# Mutations at the interface between a nanobody and a RES superfamily protein

The target was a RES superfamily protein from *Solitalea*: MNIYRISRNPVINNASVEGRWNLGGSYVKYASESRALACMENLVHMGGILPSADYYLLTIELPANYSCLVLKEDQLPKNWRTNLYYTRRLGDDWYEANESLILQVPSCVMSDEYNFLIHAKHEQFQQVRFKTTPFAFDFRVF

The starting nanobody, numbered sequentially rather than by an antibody scheme, was: QVQLVETGGGLVQPGGSLRLSCTASGFSSRIILMTWYRQAPGKQRELVAVIFSVGNSTNYTDSVRGRFTISRDNTKNMVYLQMNSLKPEDTAVYYCNVNGNTSWGQGTQVTVSS

Backbone model:
Amino acid sequence: MNIYRISRNPVINNASVEGRWNLGGSYVKYASESRALACMENLVHMGGILPSADYYLLTIELPANYSCLVLKEDQLPKNWRTNLYYTRRLGDDWYEANESLILQVPSCVMSDEYNFLIHAKHEQFQQVRFKTTPFAFDFRVF
Amino acid sequence: QVQLVETGGGLVQPGGSLRLSCTASGFSSRIILMTWYRQAPGKQRELVAVIFSVGNSTNYTDSVRGRFTISRDNTKNMVYLQMNSLKPEDTAVYYCNVNGNTSWGQGTQVTVSS
Repeated sequence: MNIYRISRNPVINNASVEGRWNLGGSYVKYASESRALACMENLVHMGGILPSADYYLLTIELPANYSCLVLKEDQLPKNWRTNLYYTRRLGDDWYEANESLILQVPSCVMSDEYNFLIHAKHEQFQQVRFKTTPFAFDFRVF
Repeated sequence: QVQLVETGGGLVQPGGSLRLSCTASGFSSRIILMTWYRQAPGKQRELVAVIFSVGNSTNYTDSVRGRFTISRDNTKNMVYLQMNSLKPEDTAVYYCNVNGNTSWGQGTQVTVSS
């Protein structure tokens, strides 16, 4: 199964800054179920300004038997999109438990679509493969 | 490997109460979430209630909110569903789940009829 990350840094095994579902310093990276969602997840933070930096598309191949914890939107508190303390704590519980390679979470950007947190300290991470290709945003979306 | 055994179902009149239990075995450690689902004949399995590791926070589908209470006993690896003010619409087979596992138990039948 393939998941997709668009970023300036094509590395998935180092520590990350704090995100919606993780504390700072955790060894997790975010990817999306589709290239289009990965693009949208970047665009919402760009303020309508075409970036001058180089970006990369990471096509990330998960092992066929990858372990995953799925959080569904109907399980979460209705205010989960704005309650970052809650989502960070829940994600950190998953990270510290280290029982699955993937935490699959609802996208805050696109209803009924998912993002994936990849646990770089999980034993199955050694089976994760990825390739990096140059990525350019279409200027018309800015 | 993961075994889920649901008990406590039965036949009750509208307005009655039941307490469901689920014993989970064959998993190794921290439970992030425990969930009750139900499936009525000819319908898809639907979420009823969830309890999370974060502060034992809970959530419910709207049709049961205020009537059902999910709880857990970590010392026995059990999750419970207290069902009060039961309605005919609550008639279904009830299933528990741990951490979104793909294995399912046989469930327990709840029938609410006048």

All structures and effects on binding were computed, not measured, and are best read as plausible estimates.

## CDR2 and the target surface from D74 to D93

Trial 1 introduced N59D into CDR2 of the binder, where N59 hydrogen-bonded to the backbone of target D74, Q75 and L76 and rested against Q75. The mutation was strongly disfavored by the calculation, and the starting design remained the baseline. The variant could not be placed reliably on the target, so its contacts were unknown. Asparagine can donate hydrogen bonds to backbone carbonyls whereas aspartate cannot, and a negative charge near target D74 may have added to the cost.

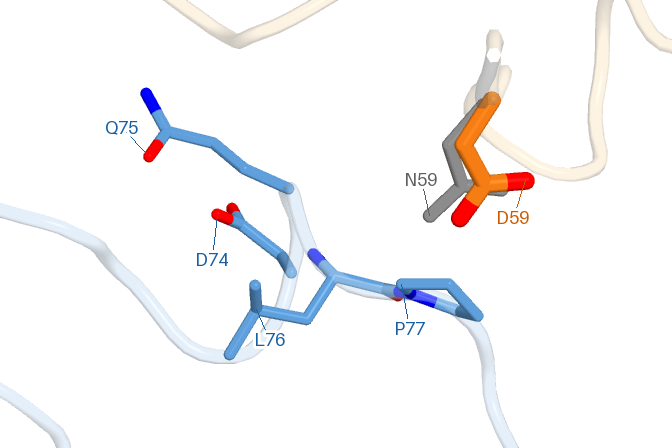
N59D laid onto the earlier design's pose near target D74, Q75, L76 and P77, with the old side chain gray, the new one orange and target residues blue. In every panel, a dashed line is a polar contact in that particular model; some don't hold up in repeat predictions, and the text doesn't count them.

In trial 2, S53R replaced a binder serine that hydrogen-bonded to target D93. The variant was a better predicted binder and became the baseline. R53 lay against D93 and formed a salt bridge with it, the likely source of the gain. Elsewhere, binder I32 reached target W94 and binder S57 settled against target Y86, although binder Y37 and N59 lost hydrogen bonds to target Q75.

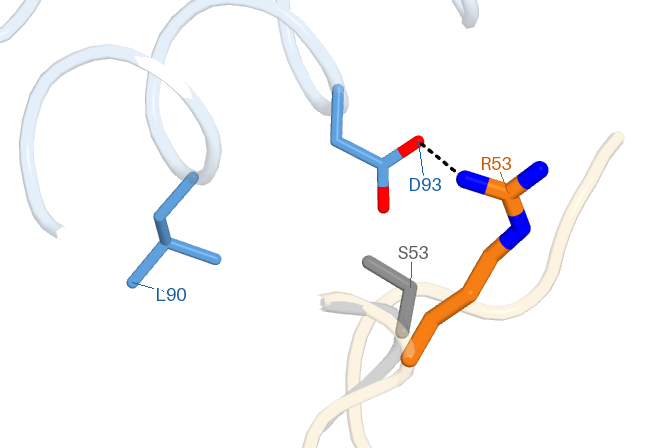
S53R with target L90 and D93.

Trial 3 made G55E at a binder position with no consistent target contact. Predicted binding was stronger, and the mutation was carried forward. E55 formed a salt bridge with target R89, which presumably outweighed the lost contact between binder L47 and target D74. CDR2 now met both R89 and D93, a helical turn apart, with complementary charges.

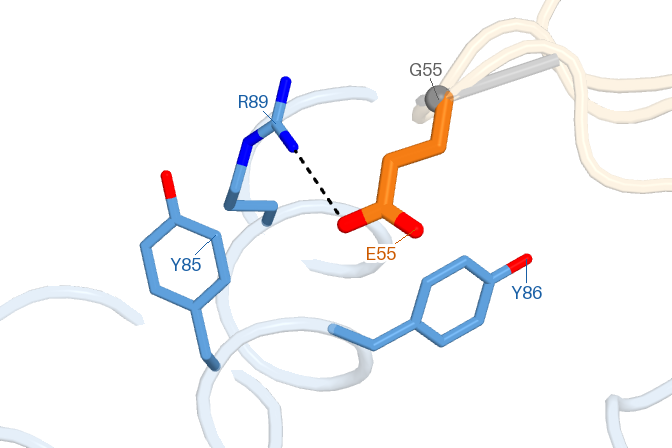
G55E with target Y85, Y86 and R89.

## CDR3 and the target strand

Trial 4 tested N99D in CDR3, where binder N99 only grazed target L69. Predicted binding was essentially unchanged, and the baseline kept N99. D99 remained just as peripheral, which probably explained why its charge was tolerated.

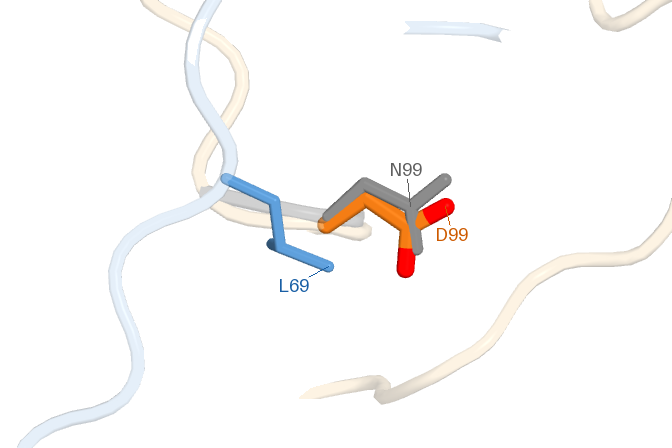
N99D with target L69.

The neighboring binder residue also made only glancing contact with target L69, and trial 5 mutated it with G100N. This was predicted to improve binding and entered the baseline. N100 hydrogen-bonded to target Q75 and to the backbone of V70. Binder Y37 regained its bond to Q75 and binder L47 packed against target D74 and Q75, while binder L33 lost contact with target L69. A polar side chain apparently anchored CDR3 to the strand in a way that glycine had not.

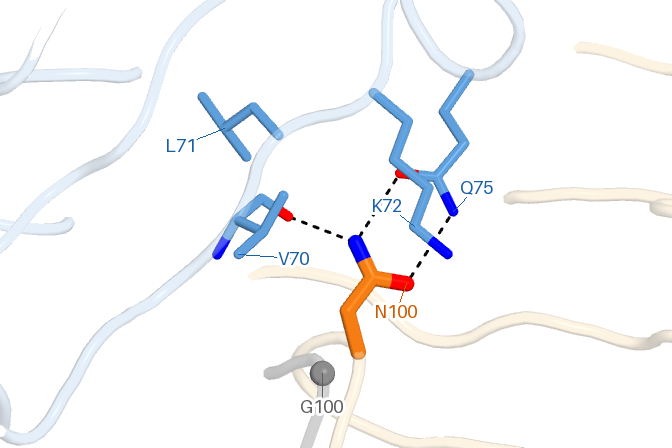
G100N with target V70, L71, K72 and Q75.

## CDR1 and CDR2 around the target helices

Trial 6 introduced S57D into CDR2, where the serine both hydrogen-bonded to and lay against target Y86. The variant was a poorer predicted binder and was discarded. D57 still touched Y86, but the hydrogen bond disappeared, as did the contact between binder V54 and Y86. A small, neutral hydroxyl seemed to suit this aromatic neighbor better than a carboxylate, which is costly to shield from water.

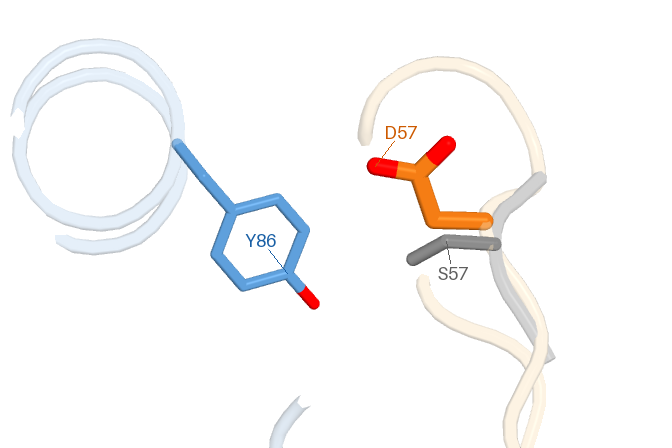
S57D with target Y86.

In trial 7, S29N altered a CDR1 serine that rested against E99 in a target loop. The calculation showed no clear preference, so S29 stayed. N29 made the same contact, suggesting that the amide added nothing useful.

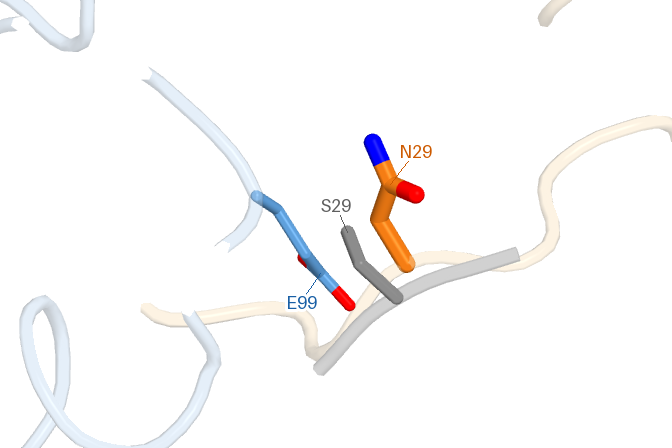
S29N with target E99.

Trial 8 made F52Y in CDR2, whose phenylalanine ring sat against target Q75, L76 and L90. Predicted binding was weaker, and F52 was retained. Y52 kept the Q75 and L90 contacts and added a hydrogen bond to the Q75 backbone, but no longer packed against L76. The new bond may not have repaid the cost of fitting a hydroxyl into a partly nonpolar site.

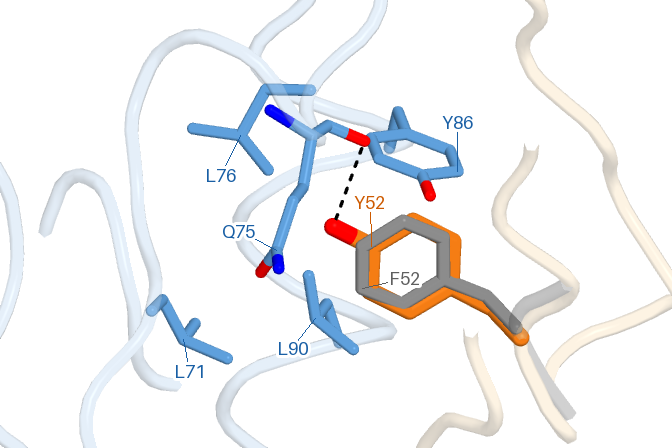
F52Y with target L71, Q75, L76, Y86 and L90.

Trial 9 returned to the binder serine beside target E99 with S29T. The variant was about as good a predicted binder as the baseline and was not adopted. T29 preserved the contact and added a hydrogen bond to E99, perhaps worth little because water competes for such bonds.

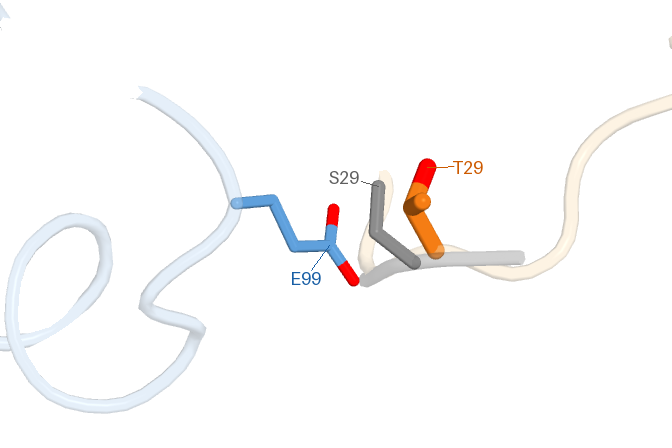
S29T with target E99.

In trial 10, I32D replaced a CDR1 isoleucine that packed against target L69, D93 and W94. The mutation was predicted to impair binding and was dropped. D32 still touched L69, but lost W94 and brought its negative charge close to D93. Despite new contacts elsewhere, binder F52, V54 and N59 also lost interactions. Charge repulsion and reduced hydrophobic packing were both plausible causes.

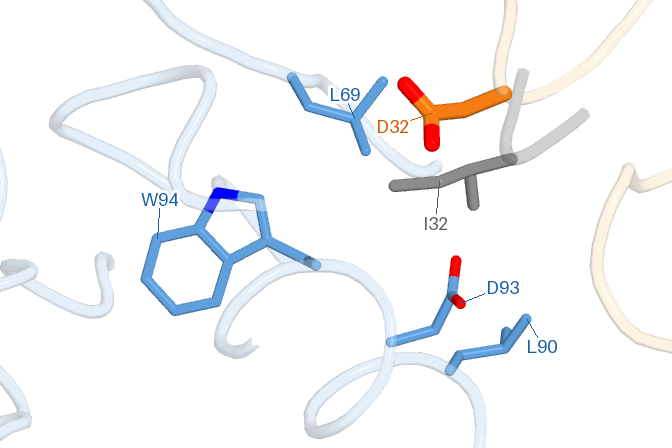
I32D with target L69, L90, D93 and W94.

## The CDR contacts with target V70, D93 and E99

Trial 11 combined S29G+N100S. In the baseline, binder S29 lay against target E99, while binder N100 hydrogen-bonded to target Q75 and the V70 backbone. The pair was favored by the calculation, and both mutations were carried forward. G29 scarcely reached E99, while S100 gave up the Q75 bond but kept the V70 backbone bond and packed against V70. Binder L33 gained contact with target L71, and binder F52 lost contact with target L76. Serine may have fitted the strand more closely, but neither mutation was tested alone, so the gain could not be assigned.

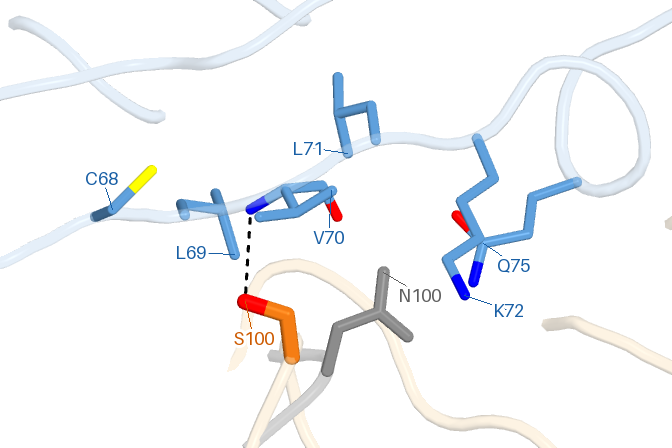
N100S with target C68, L69, V70, L71, K72 and Q75.

Trial 12 introduced R30E+R53L, replacing binder arginines that each formed a salt bridge with target D93. R30 also hydrogen-bonded to the D93 backbone, touched target A97 and bonded through its own backbone to target E99. Predicted binding was much weaker, and the baseline stood. E30 only brushed A97 and E99, while L53 lay against D93 with no charge to pair with it. Losing the salt bridges and adding an acid to an acidic patch probably explained the result, though the share of each mutation was unknown.

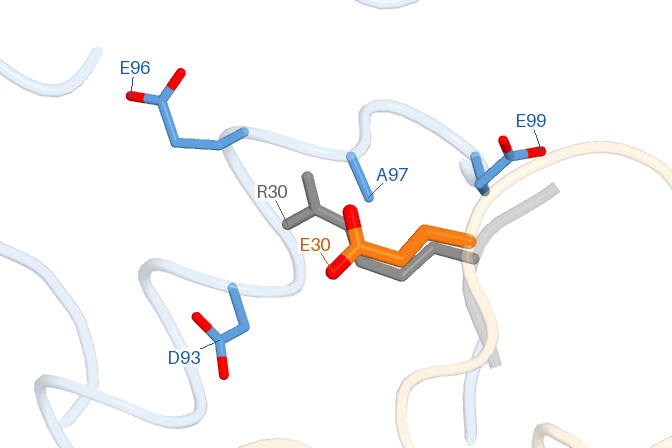
R30E with target D93, E96, A97 and E99.

## The surface around target L90 and the adjoining strand

In trial 13, F52D replaced the binder ring that now rested on target Q75 and L90. The variant was a far poorer predicted binder and was not kept. D52 hydrogen-bonded to target Y86 but made neither of the ring's contacts. Binder S57 lost its own bond to Y86, and binder R30 lost its bond to the target D93 backbone. A short, charged side chain was presumably unable to cover the nonpolar surface of L90.

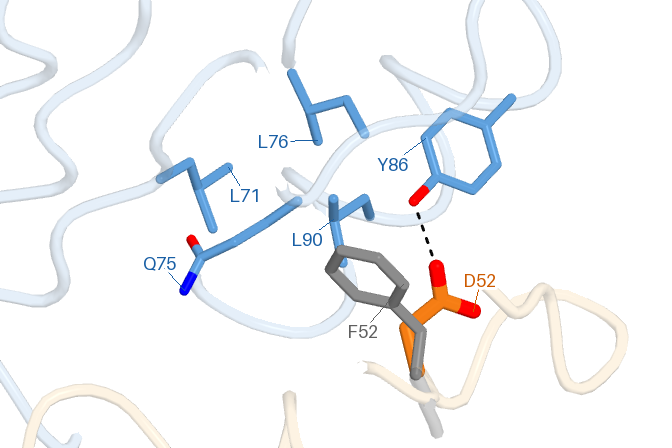
F52D with target L71, Q75, L76, Y86 and L90.

Trial 14 made F52K+R53G, changing both the binder ring against target Q75 and L90 and the arginine paired with target D93. The calculation strongly disfavored the combination, leaving the baseline unchanged. No dependable model of the complex emerged, so the contacts offered no explanation. Removing aromatic packing and a salt bridge together was a likely cause, but the effects could not be separated.

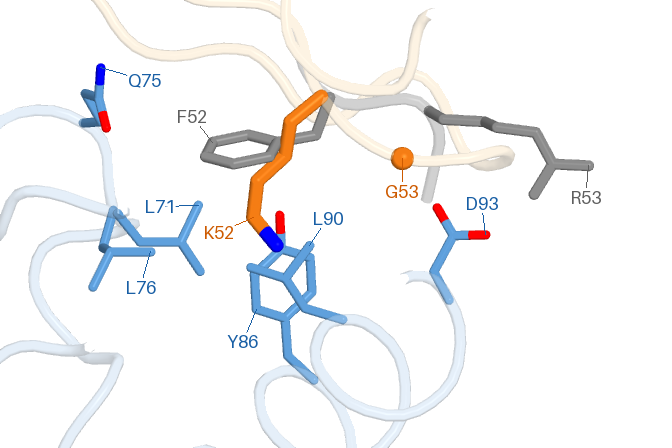
F52K+R53G laid onto the earlier design's pose, with target L71, Q75, L76, Y86, L90 and D93.

Trial 15 tested S100K in CDR3, where the serine touched target V70 and hydrogen-bonded to its backbone. The mutation was predicted to impair binding severely, and S100 was retained. K100 found no stable partner. Binder L33 and N99 lost contact with target L71 and L69, respectively, and the salt bridge from binder D62 to target K78 disappeared. Since both asparagine and serine had bonded to the strand, lysine's length or charge probably did not fit there.

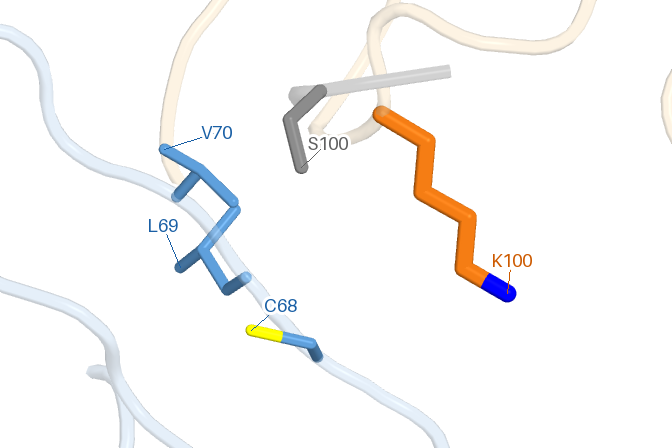
S100K with target C68, L69 and V70.

Trial 16 repeated F52Y on the updated baseline, in which binder F52 contacted target Q75 and L90. Predicted binding was weaker, and the mutation was set aside. Y52 preserved those contacts, reached target Y86 and hydrogen-bonded to the Q75 backbone, while binder V54 lost contact with Y86. The baseline already lacked the F52 contact with target L76, so its loss could not explain both tyrosine results. The cost of accommodating the hydroxyl was a more consistent inference.

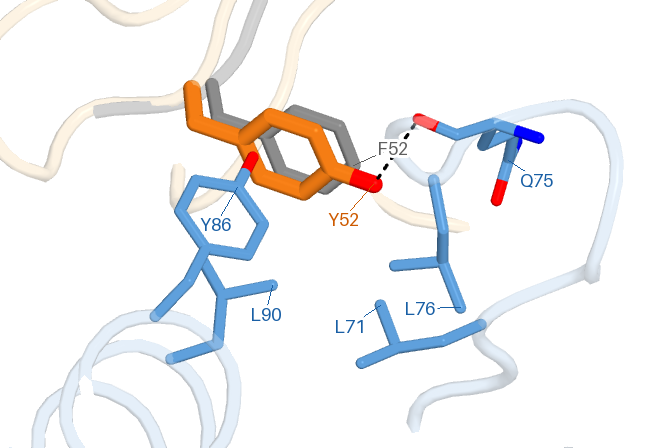
F52Y with target L71, Q75, L76, Y86 and L90.

## The interface as a whole

The best design was that of trial 11, which carried S29G+S53R+G55E+G100S relative to the start. It was a far better predicted binder than the starting nanobody, and its interface was modelled with confidence.

Its sequence was: QVQLVETGGGLVQPGGSLRLSCTASGFSGRIILMTWYRQAPGKQRELVAVIFRVENSTNYTDSVRGRFTISRDNTKNMVYLQMNSLKPEDTAVYYCNVNSNTSWGQGTQVTVSS

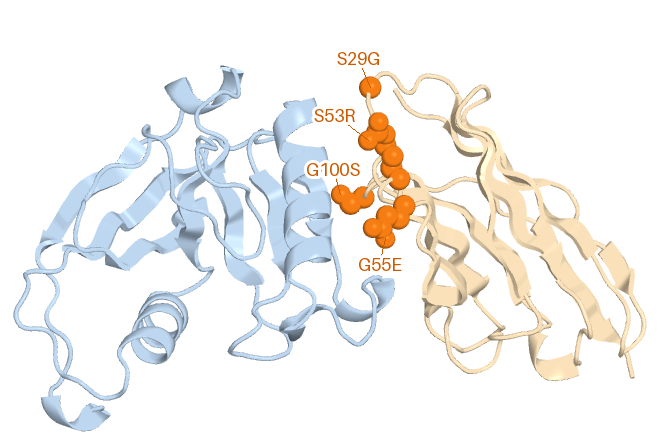
The final complex, with the target pale blue, the binder pale orange and side chains that differ from the start as orange spheres.

The predictions favored a binder that combined nonpolar packing with charges matched to the target helix. Arginines at binder positions 30 and 53 met target D93, and glutamate at 55 met target R89. Phenylalanine at binder position 52 covered target Q75 and L90, and isoleucine at 32 reached target L69 and W94. Binder V54 and the framework residues Y37 and L47 also lay in the modelled interface, but were never varied.

Short, neutral polar side chains were preferred at three other binder positions: asparagine at 59 for the backbone of target D74 and L76, serine at 57 for target Y86, and serine or asparagine at 100 for the target V70 backbone. Binder positions 29 and 99 tolerated the substitutions tried.

The calculation disfavored aspartate at binder positions 32, 52, 57 and 59, lysine at 100, and both double mutations that removed R53. It also disfavored tyrosine at 52, where an extra hydrogen bond did not yield stronger predicted binding than the plain nonpolar ring.